The target is a DUF2019 domain-containing protein from Bacteroides, possibly just one domain of it: METLEKIKVDFEKFAIEQSCAFAEGEGKKTNRFHKKIQLLHKQAKELDCINVFESFLDNKNENVMLWASIFCLEISPKLAWKNLVNLSHSSEPIISLSAKATLDSLRKGR

The starting binder is a 125-residue nanobody: QVQLVESGGGSVQAGGSLRLSCAASGTGGFIPEVGWFRQAPGKEREGVAALIPFFGIAYYADSVKGRFTVSLDNAKNTVYLQMNSLKPEDTALYYCAARSRVSSTELLPSDFDYWGQGTQVTVSA

A model of the two together, with the target as the first chain:
Amino acid sequence: METLEKIKVDFEKFAIEQSCAFAEGEGKKTNRFHKKIQLLHKQAKELDCINVFESFLDNKNENVMLWASIFCLEISPKLAWKNLVNLSHSSEPIISLSAKATLDSLRKGR
Amino acid sequence: QVQLVESGGGSVQAGGSLRLSCAASGTGGFIPEVGWFRQAPGKEREGVAALIPFFGIAYYADSVKGRFTVSLDNAKNTVYLQMNSLKPEDTALYYCAARSRVSSTELLPSDFDYWGQGTQVTVSA
């Protein structure tokens, strides 16, 4: 499996697993997947290939979409922003709050 | 059963820096949001900054944006508040707090379920 393809496969898997662990109250597991997702982001930055996450900006899973939108803020700002606005209305509180908090952080002119 | 313990407070001259720590225990693993609050003498407790650990997202009150930074050490289950370019107006008792349900980005003290005892920060001119 190509390194970039493995990053993409693992990203989607870990984001979905993180949301499942959170819904089941599995706090340690939730934190482990957070760390794994952040490691994939670091790997993509080191390889100068953050663009691998762009394919997830239209993903049906809100947790995948939110992670991808955060990671792609610099390279796809208009679509990422649109996603964050939409996600801020999610019925899932962790998604809607996180989108709102991200938008609030961006409003300070950065 | 959640317990929060702040540390790192102290006295510093204006322009200086301090790092506050909030060690969490008794959580069973995950807290949806941790907030930093402060209360100056004769004033109401106000929100300073917050962290959503699930995504690693931090946000700030306008008065501290660009000067304060929140971060997380998952291994130690500890949230930090790095305070740079401190001003006398930052003098206050600083609290960390946690909540299990989140409905807005407004940092209202009444929305937080668990509180630390506070750590004093004093900034002299």
């Amino acid at each position: 499996m190509e390194t970039l393809e493995k990053i993409k496969v693992d990203f989607e898997k870990f984001a979905i697993e993180q949301s499942c662990a959170f819904a089941e109250g599995e706090g340690k597991k939730t934190n482990r997947f957070h760390k794994k997702i952040q490691l994939l982001h670091k790997q993509a930055k080191e390889l100068d290939c953050i663009n691998v996450f762009e394919s997830f900006l239209d993903n049906k899973n809100e947790n995948v979409m939110l992670w991808a939108s955060i990671f792609c803020l610099e390279i796809s700002p208009k679509l990422a922003w649109k996603n964050l606005v939409n996600l801020s209305h999610s019925s899932e509180p962790i998604i809607s709050l996180s989108a709102k908090a991200t938008l609030d952080s961006l409003r300070k002119g950065r | 059963q959640v317990q929060l313990v702040e540390s790192g407070g102290g006295s510093v001259q204006a322009g200086g820096s301090l790092r506050l720590s909030c060690a969490a225990s008794g959580t069973g693993g995950f807290i949806p949001e941790v907030g930093w609050f402060r209360q100056a003498p004769g004033k109401e407790r106000e929100g300073v900054a917050a962290l959503i650990p699930f995504f690693g997202i931090a946000y700030y009150a306008d008065s501290v944006k660009g000067r304060f930074t929140v971060s997380l050490d998952n291994a130690k289950n500890t949230v930090y508040l790095q305070m740079n370019s401190l001003k006398p107006e930052d003098t206050a008792l600083y609290y960390c707090a946690a909540r299990s349900r989140v409905s807005s980005t407004e940092l209202l003290p009444s929305d937080f379920d668990y509180w630390g005892q506070g750590t004093q920060v004093t900034v002299s001119a």

The site lies on the target's helices and mixes nonpolar residues, such as Phe22, Trp67, Ile70 and Leu97, with polar ones, such as Gln18, His34 and Asp104. The nanobody reaches it with all three CDR loops and a little framework. Numbering is sequential along each chain, and every mutation is in the binder. All structures and outcomes here are computed, not measured. Each design is compared with the baseline, the best design so far.

Q: What do p.Gly29Tyr and p.Pro53Ala do?

A: Predicted binding is about unchanged, so the baseline stays. In CDR1, Gly29 has a backbone hydrogen bond to target Asn31, whereas tyrosine only grazes target Gly27. In CDR2, alanine keeps proline's backbone bond to target His34. Neither original residue seems essential.

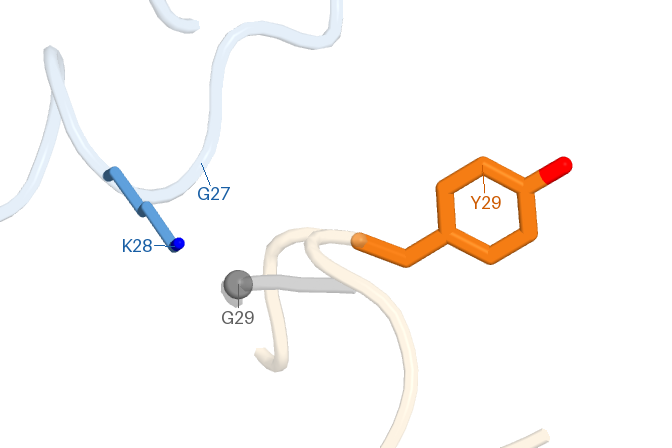
The p.Gly29Tyr mutation beside target Gly27 and Lys28, with the old residue in gray, the new in orange and the target's in blue. The close-ups each come from a single predicted structure, whose polar contacts are dashed; the description keeps to bonds found in a majority of the models.

Q: How about p.Ile57Met with p.Thr105Trp?

A: This is a much poorer predicted binder. In the baseline, CDR2's Ile57 rests against target Ile70, Ser98 and Ala101, while CDR3's Thr105 touches target Lys100 and Ala101 and hydrogen-bonds to Asp104. The mutant cannot be placed reliably, so crowding by the longer side chains is only a guess.

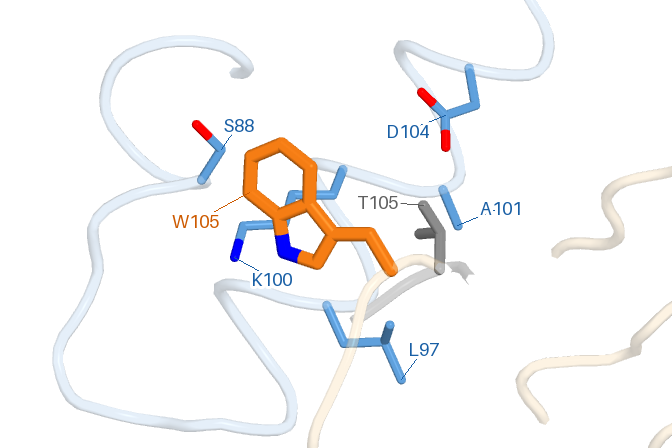
The p.Thr105Trp mutation, laid onto the baseline's pose, near target Leu97, Lys100, Ala101 and Asp104.

Q: What happens with p.Gly29Leu and p.Phe54Trp?

A: They are predicted to destabilize the complex greatly. CDR2's Phe54 normally sits among target Gln18, Phe22, Thr30, Asn63 and Ile94, its backbone bonded to target Gln18 and His34. Tryptophan may be too large for that space, but no trustworthy pose emerges, and Leu29 could share the blame.

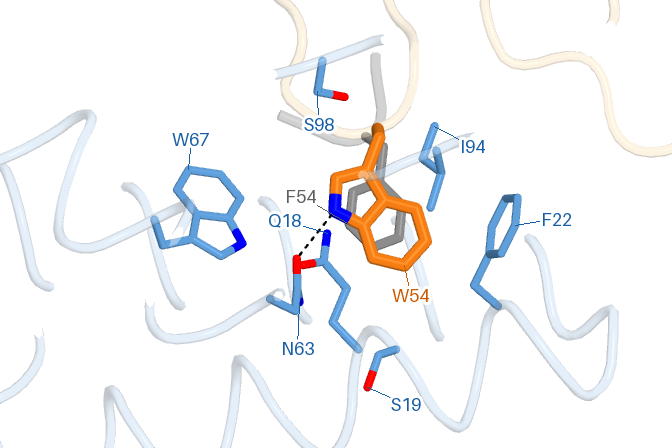
The p.Phe54Trp mutation among target Gln18, Phe22, Asn63, Trp67 and Ile94.

Q: Where do p.Pro53Thr and p.Gly56Glu lead?

A: The pair is predicted to boost binding and joins the baseline. Thr53 keeps the backbone bond to target His34. Where Gly56 only skims that histidine, glutamate lies against it and hydrogen-bonds to target Gln38. This added polar reach plausibly outweighs losses elsewhere, including Phe54's backbone bond to target His34, although neither mutation is tested alone.

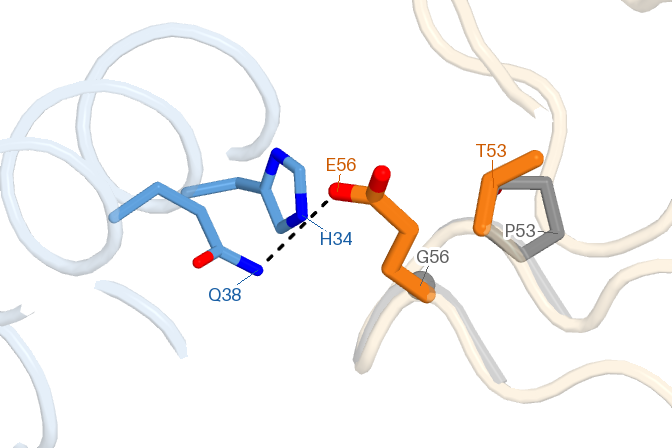
The p.Gly56Glu and p.Pro53Thr mutations beside target His34 and Gln38.

Q: What about p.Gly28Val, p.Gly29Met and p.Phe54Lys?

A: This design is expected to be a far weaker binder. The two glycines have little contact to lose, while Phe54 is surrounded by target residues. Burying a charge in its place is probably costly, and replacing glycines could strain CDR1, but there is no dependable pose to check.

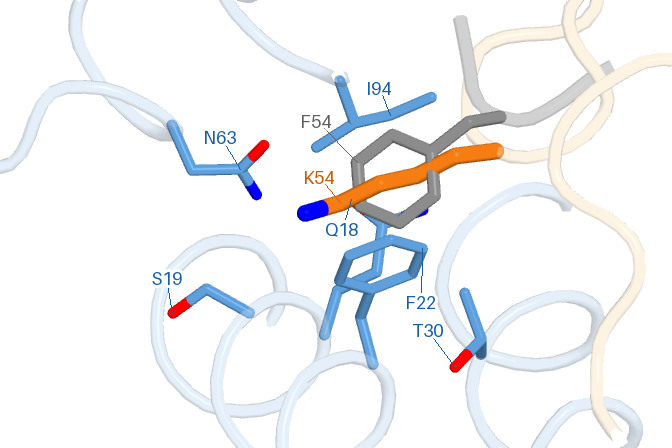
The p.Phe54Lys mutation with target Gln18, Phe22, Thr30, Asn63 and Ile94.

Q: How do p.Phe30Ile and p.Ser104Asp fare?

A: They are predicted to diminish binding. In CDR1, Ile30 retains phenylalanine's contacts with target Phe22, Gly27 and Thr30, but trades target Asn31 for Gly25 and Glu26. CDR3's position 104 only brushes target Leu97 either way. A flat ring may suit this patch better than a branched chain, though the new charge could also matter.

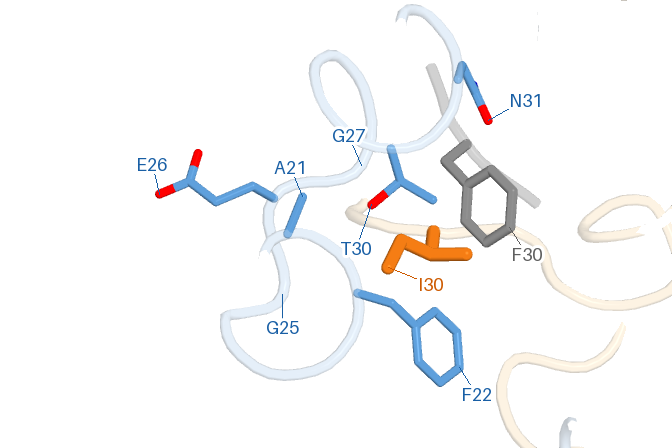
The p.Phe30Ile mutation near target Phe22, Gly25, Glu26, Gly27 and Thr30.

Q: What follows from p.Phe55Ile and p.Thr105Asn?

A: The result is a poorer predicted binder. CDR2's Phe55 fills a pocket of target Asn63, Leu66, Trp67, Ile70, Ile95 and Ser98, of which isoleucine reaches only Trp67, Ile70 and Ser98. Asn105 also loses threonine's contact with target Ala101. Thinner packing at these positions is the likely cost.

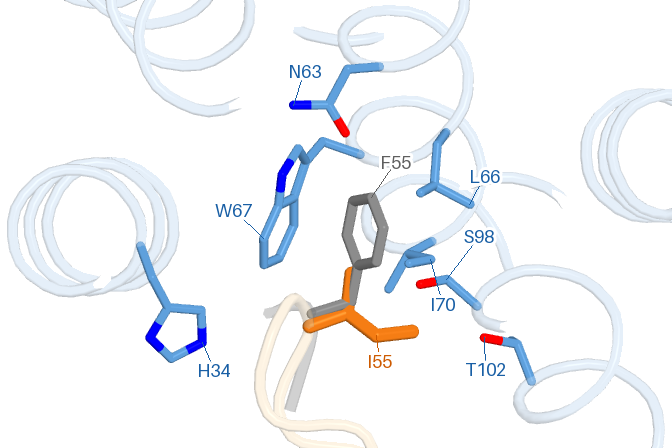
The p.Phe55Ile mutation with target Asn63, Leu66, Trp67, Ile70 and Ser98.

Q: What does p.Ile57Val do alone?

A: It is predicted to stabilize the complex and is carried forward. With one carbon fewer, the side chain's contacts move from target Ile70 and Ser98 to target Ala101 and Thr102. The compact valine may simply fit more comfortably against that helix.

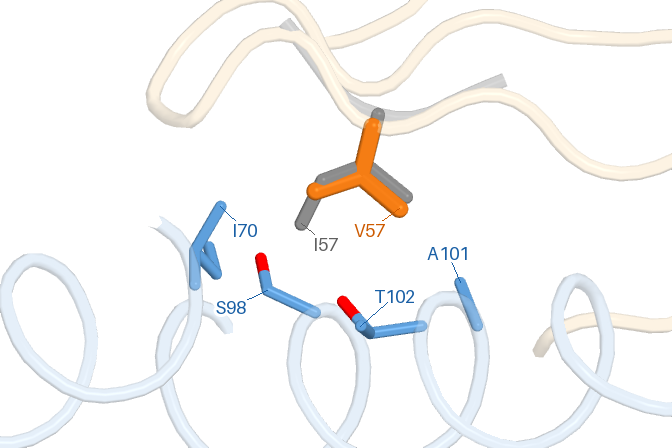
The p.Ile57Val mutation near target Ile70, Ser98, Ala101 and Thr102.

Q: And p.Phe55Tyr?

A: This mutant is expected to be a weaker binder. Tyrosine keeps most pocket contacts and adds a hydrogen bond to target Asn63, but loses target Ile95. Framework Lys65 also gains a salt bridge to target Asp104. The contacts do not clearly explain the decline; burying a hydroxyl may cost more than it returns in this setting.

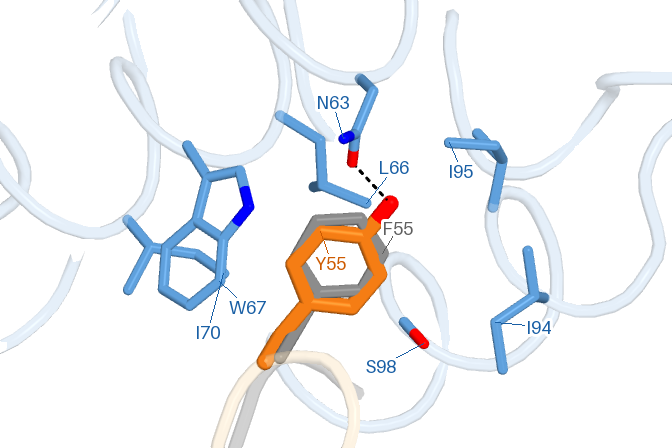
The p.Phe55Tyr mutation among target Asn63, Trp67, Ile70 and Ile95.

Q: What about p.Phe55Ser?

A: It is predicted to diminish binding sharply. Serine hydrogen-bonds to target Ser98 but gives up all the ring's packing, and Thr53 loses its backbone bond to target His34. A small polar group apparently cannot compensate for vacating a largely hydrophobic pocket.

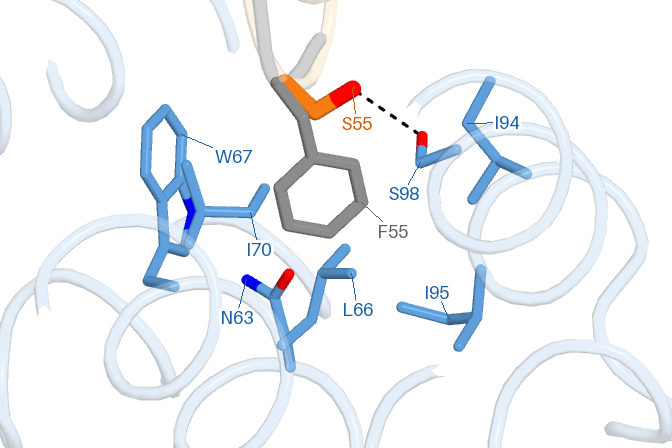
The p.Phe55Ser mutation with target Leu66, Trp67, Ile70 and Ser98.

Q: How do p.Phe30Tyr and p.Val102Leu compare with the baseline?

A: They make a better predicted binder, and both are kept. Tyr30 preserves the ring's contacts with target Phe22, Gly27 and Thr30 and adds Asn31. In CDR3, Leu102 meets target Ile94 and Leu97, as valine does, while CDR2's Glu56 regains packing against target His34. Either modest enlargement could be improving the fit.

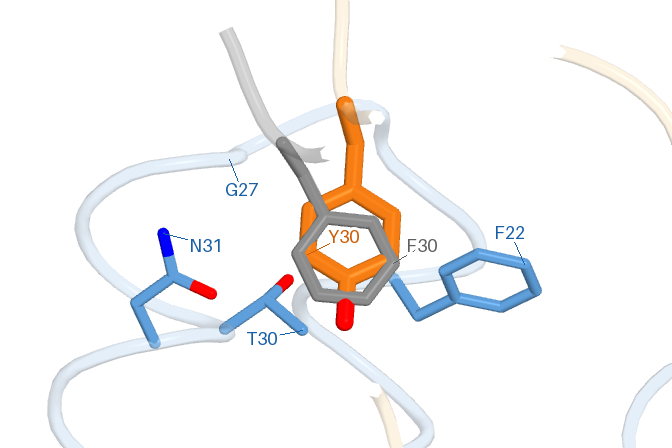
The p.Phe30Tyr mutation beside target Phe22, Gly27, Thr30 and Asn31.

Q: What comes of p.Phe54Gln with p.Leu102Asp?

A: They are predicted to destabilize the complex severely. Both original side chains touch target Ile94, with Phe54 also against target Phe22 and Leu102 against target Leu97. Polar replacements probably suit these oily neighbors badly, though the model finds no convincing arrangement to inspect.

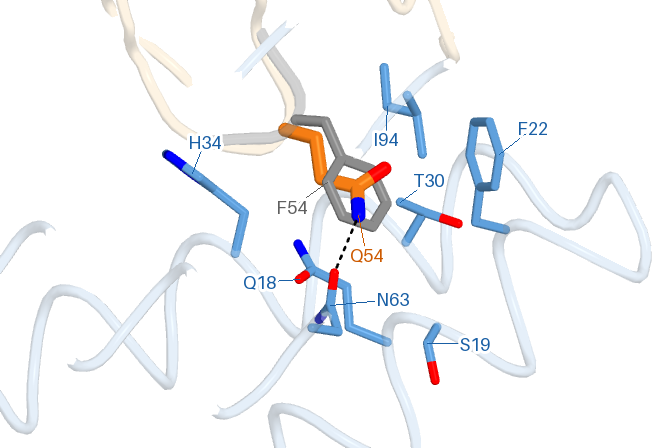
The p.Phe54Gln mutation near target Gln18, Phe22, Asn63 and Ile94.

Q: What if p.Tyr30Phe, p.Thr53Pro and p.Phe55Asn are combined?

A: That gives a much poorer predicted binder. The reversions at 30 and 53 leave their own contacts unchanged. Asn55 hydrogen-bonds to target Ser98 but packs only against target Trp67, and Glu56 loses its bonds to target His34 and Gln38. As with serine, an underfilled pocket is the leading suspect.

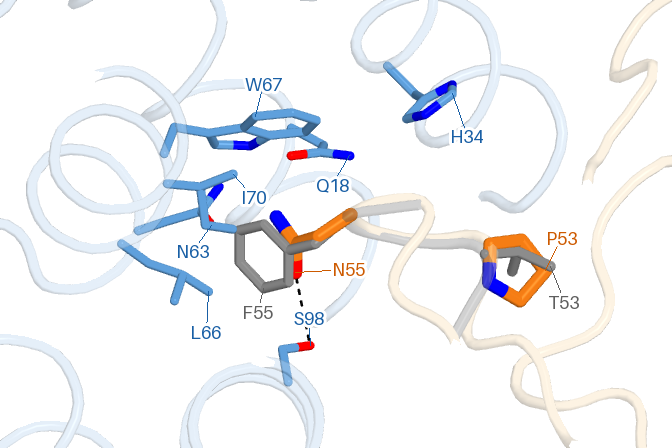
The p.Phe55Asn and p.Thr53Pro mutations with target His34, Trp67 and Ser98.

Q: What is the effect of p.Tyr59Glu and p.Ser104Gly?

A: A far weaker binder is expected. CDR2's position 59 still touches target Ala101, but now brings a negative charge close to target Asp104. Gly104, like serine, only skims target Leu97. Repulsion is a reasonable explanation, though a floppier CDR3 could contribute.

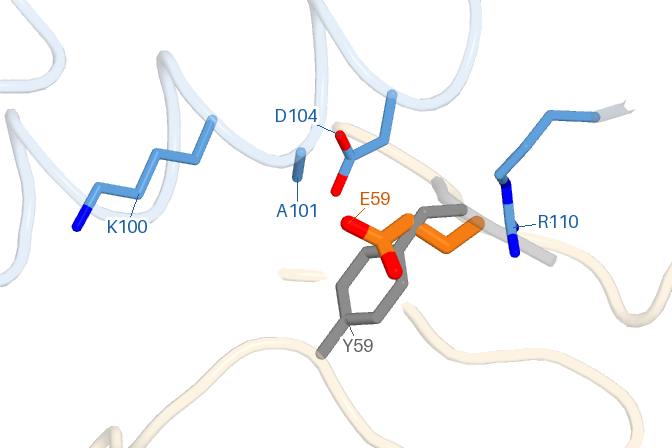
The p.Tyr59Glu mutation near target Lys100, Ala101 and Asp104.

Q: How about p.Pro32Gly and p.Glu56Arg?

A: These are predicted to diminish binding greatly. Arg56 still touches and hydrogen-bonds to target His34, but lacks glutamate's bond to target Gln38. In CDR1, Gly32 loses proline's faint contact with target Ile94, and Phe55 parts from that residue too. Charge reversal near target Lys35 and a looser loop may both hurt.

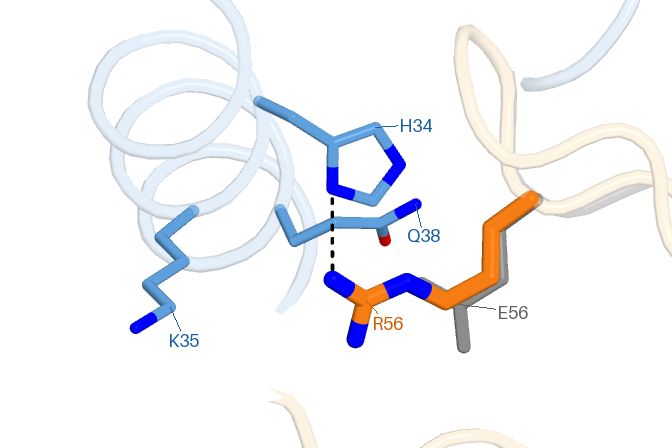
The p.Glu56Arg mutation beside target His34, Lys35 and Gln38.

Q: Where do p.Pro32Leu and p.Phe54Leu take the design?

A: It becomes a poorer predicted binder. Leu32 gains contact with target Phe22. Leu54 holds on to target Gln18, Phe22 and Ile94 and adds a backbone bond to His34, but no longer reaches target Thr30 or Asn63. Hydrophobicity without the ring's shape seems insufficient, although Leu32's effect cannot be separated.

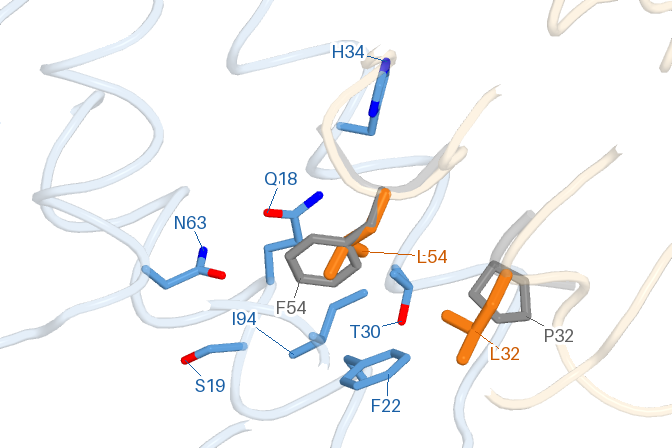
The p.Phe54Leu and p.Pro32Leu mutations with target Gln18, Phe22, His34 and Ile94.

Q: What do p.Tyr30Asp and p.Phe54Met do?

A: They are predicted to destabilize the complex substantially. Asp30 keeps target Phe22 and Gly27 but loses Thr30 and Asn31. Met54 reproduces phenylalanine's contacts except target Asn63, and Glu56's bonds to target His34 and Gln38 disappear. Removing both rings from around target Phe22 probably loosens the fit.

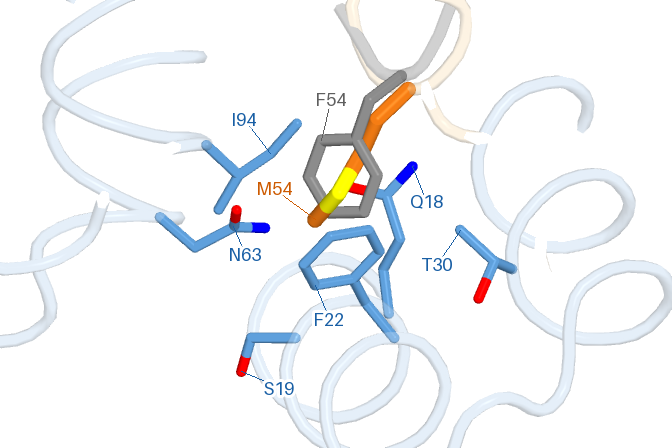
The p.Phe54Met mutation among target Gln18, Phe22, Thr30, Asn63 and Ile94.

Q: What happens with p.Pro32Lys, p.Phe55Tyr and p.Phe112Tyr?

A: This design is expected to be a stronger binder and becomes the baseline. Lys32 trades proline's glancing contact with target Ile94 for packing against target Phe22. Tyr55 again bonds to target Asn63 and loses Ile95, while CDR3's position 112 has no lasting target contact before or after. Since Tyr55 alone is unfavorable in an earlier baseline, its companions or the changed background presumably tip the balance, perhaps through Lys32.

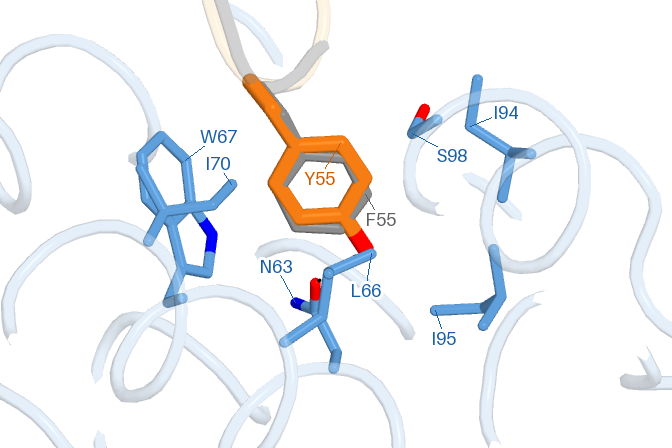
The p.Phe55Tyr mutation with target Asn63, Leu66, Trp67, Ile70 and Ser98.

That last design is the best overall, a far better predicted binder than the start, with a confidently modelled interface. It carries p.Phe30Tyr, p.Pro32Lys, p.Pro53Thr, p.Phe55Tyr, p.Gly56Glu, p.Ile57Val, p.Val102Leu and p.Phe112Tyr.

Its sequence is: QVQLVESGGGSVQAGGSLRLSCAASGTGGYIKEVGWFRQAPGKEREGVAALITFYEVAYYADSVKGRFTVSLDNAKNTVYLQMNSLKPEDTALYYCAARSRLSSTELLPSDYDYWGQGTQVTVSA

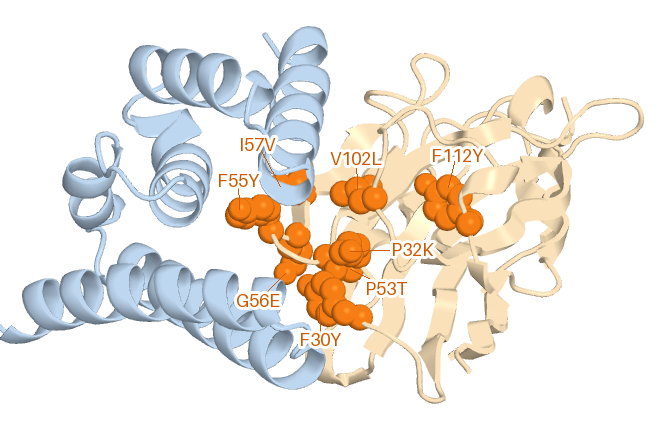
The final complex, with the target pale blue, the binder pale orange and side chains that differ from the start as orange spheres.

So what does this target want? The predictions favor an interface carried by three aromatic binder residues. Phe54 sits between target Phe22 and Ile94, and every design replacing it fares worse, though always alongside other mutations. Position 55 needs a ring for the pocket around target Trp67 and Ile70: phenylalanine, or tyrosine in the final combination. Position 30 lays its ring against target Phe22 and Thr30.

Around that core, the favored designs have glutamate at 56 to bond with target His34 and Gln38, compact valine at 57, and a hydrophobic residue at 102 against target Leu97. Lysine at 32 may add useful packing. The predictions argue against small side chains at 55 and, less directly, against arginine at 56, acidic residues at 30, 59 or 102, and longer side chains at 57 and 105 together. Here, a new hydrogen bond appears to be a poor trade for a well-seated ring.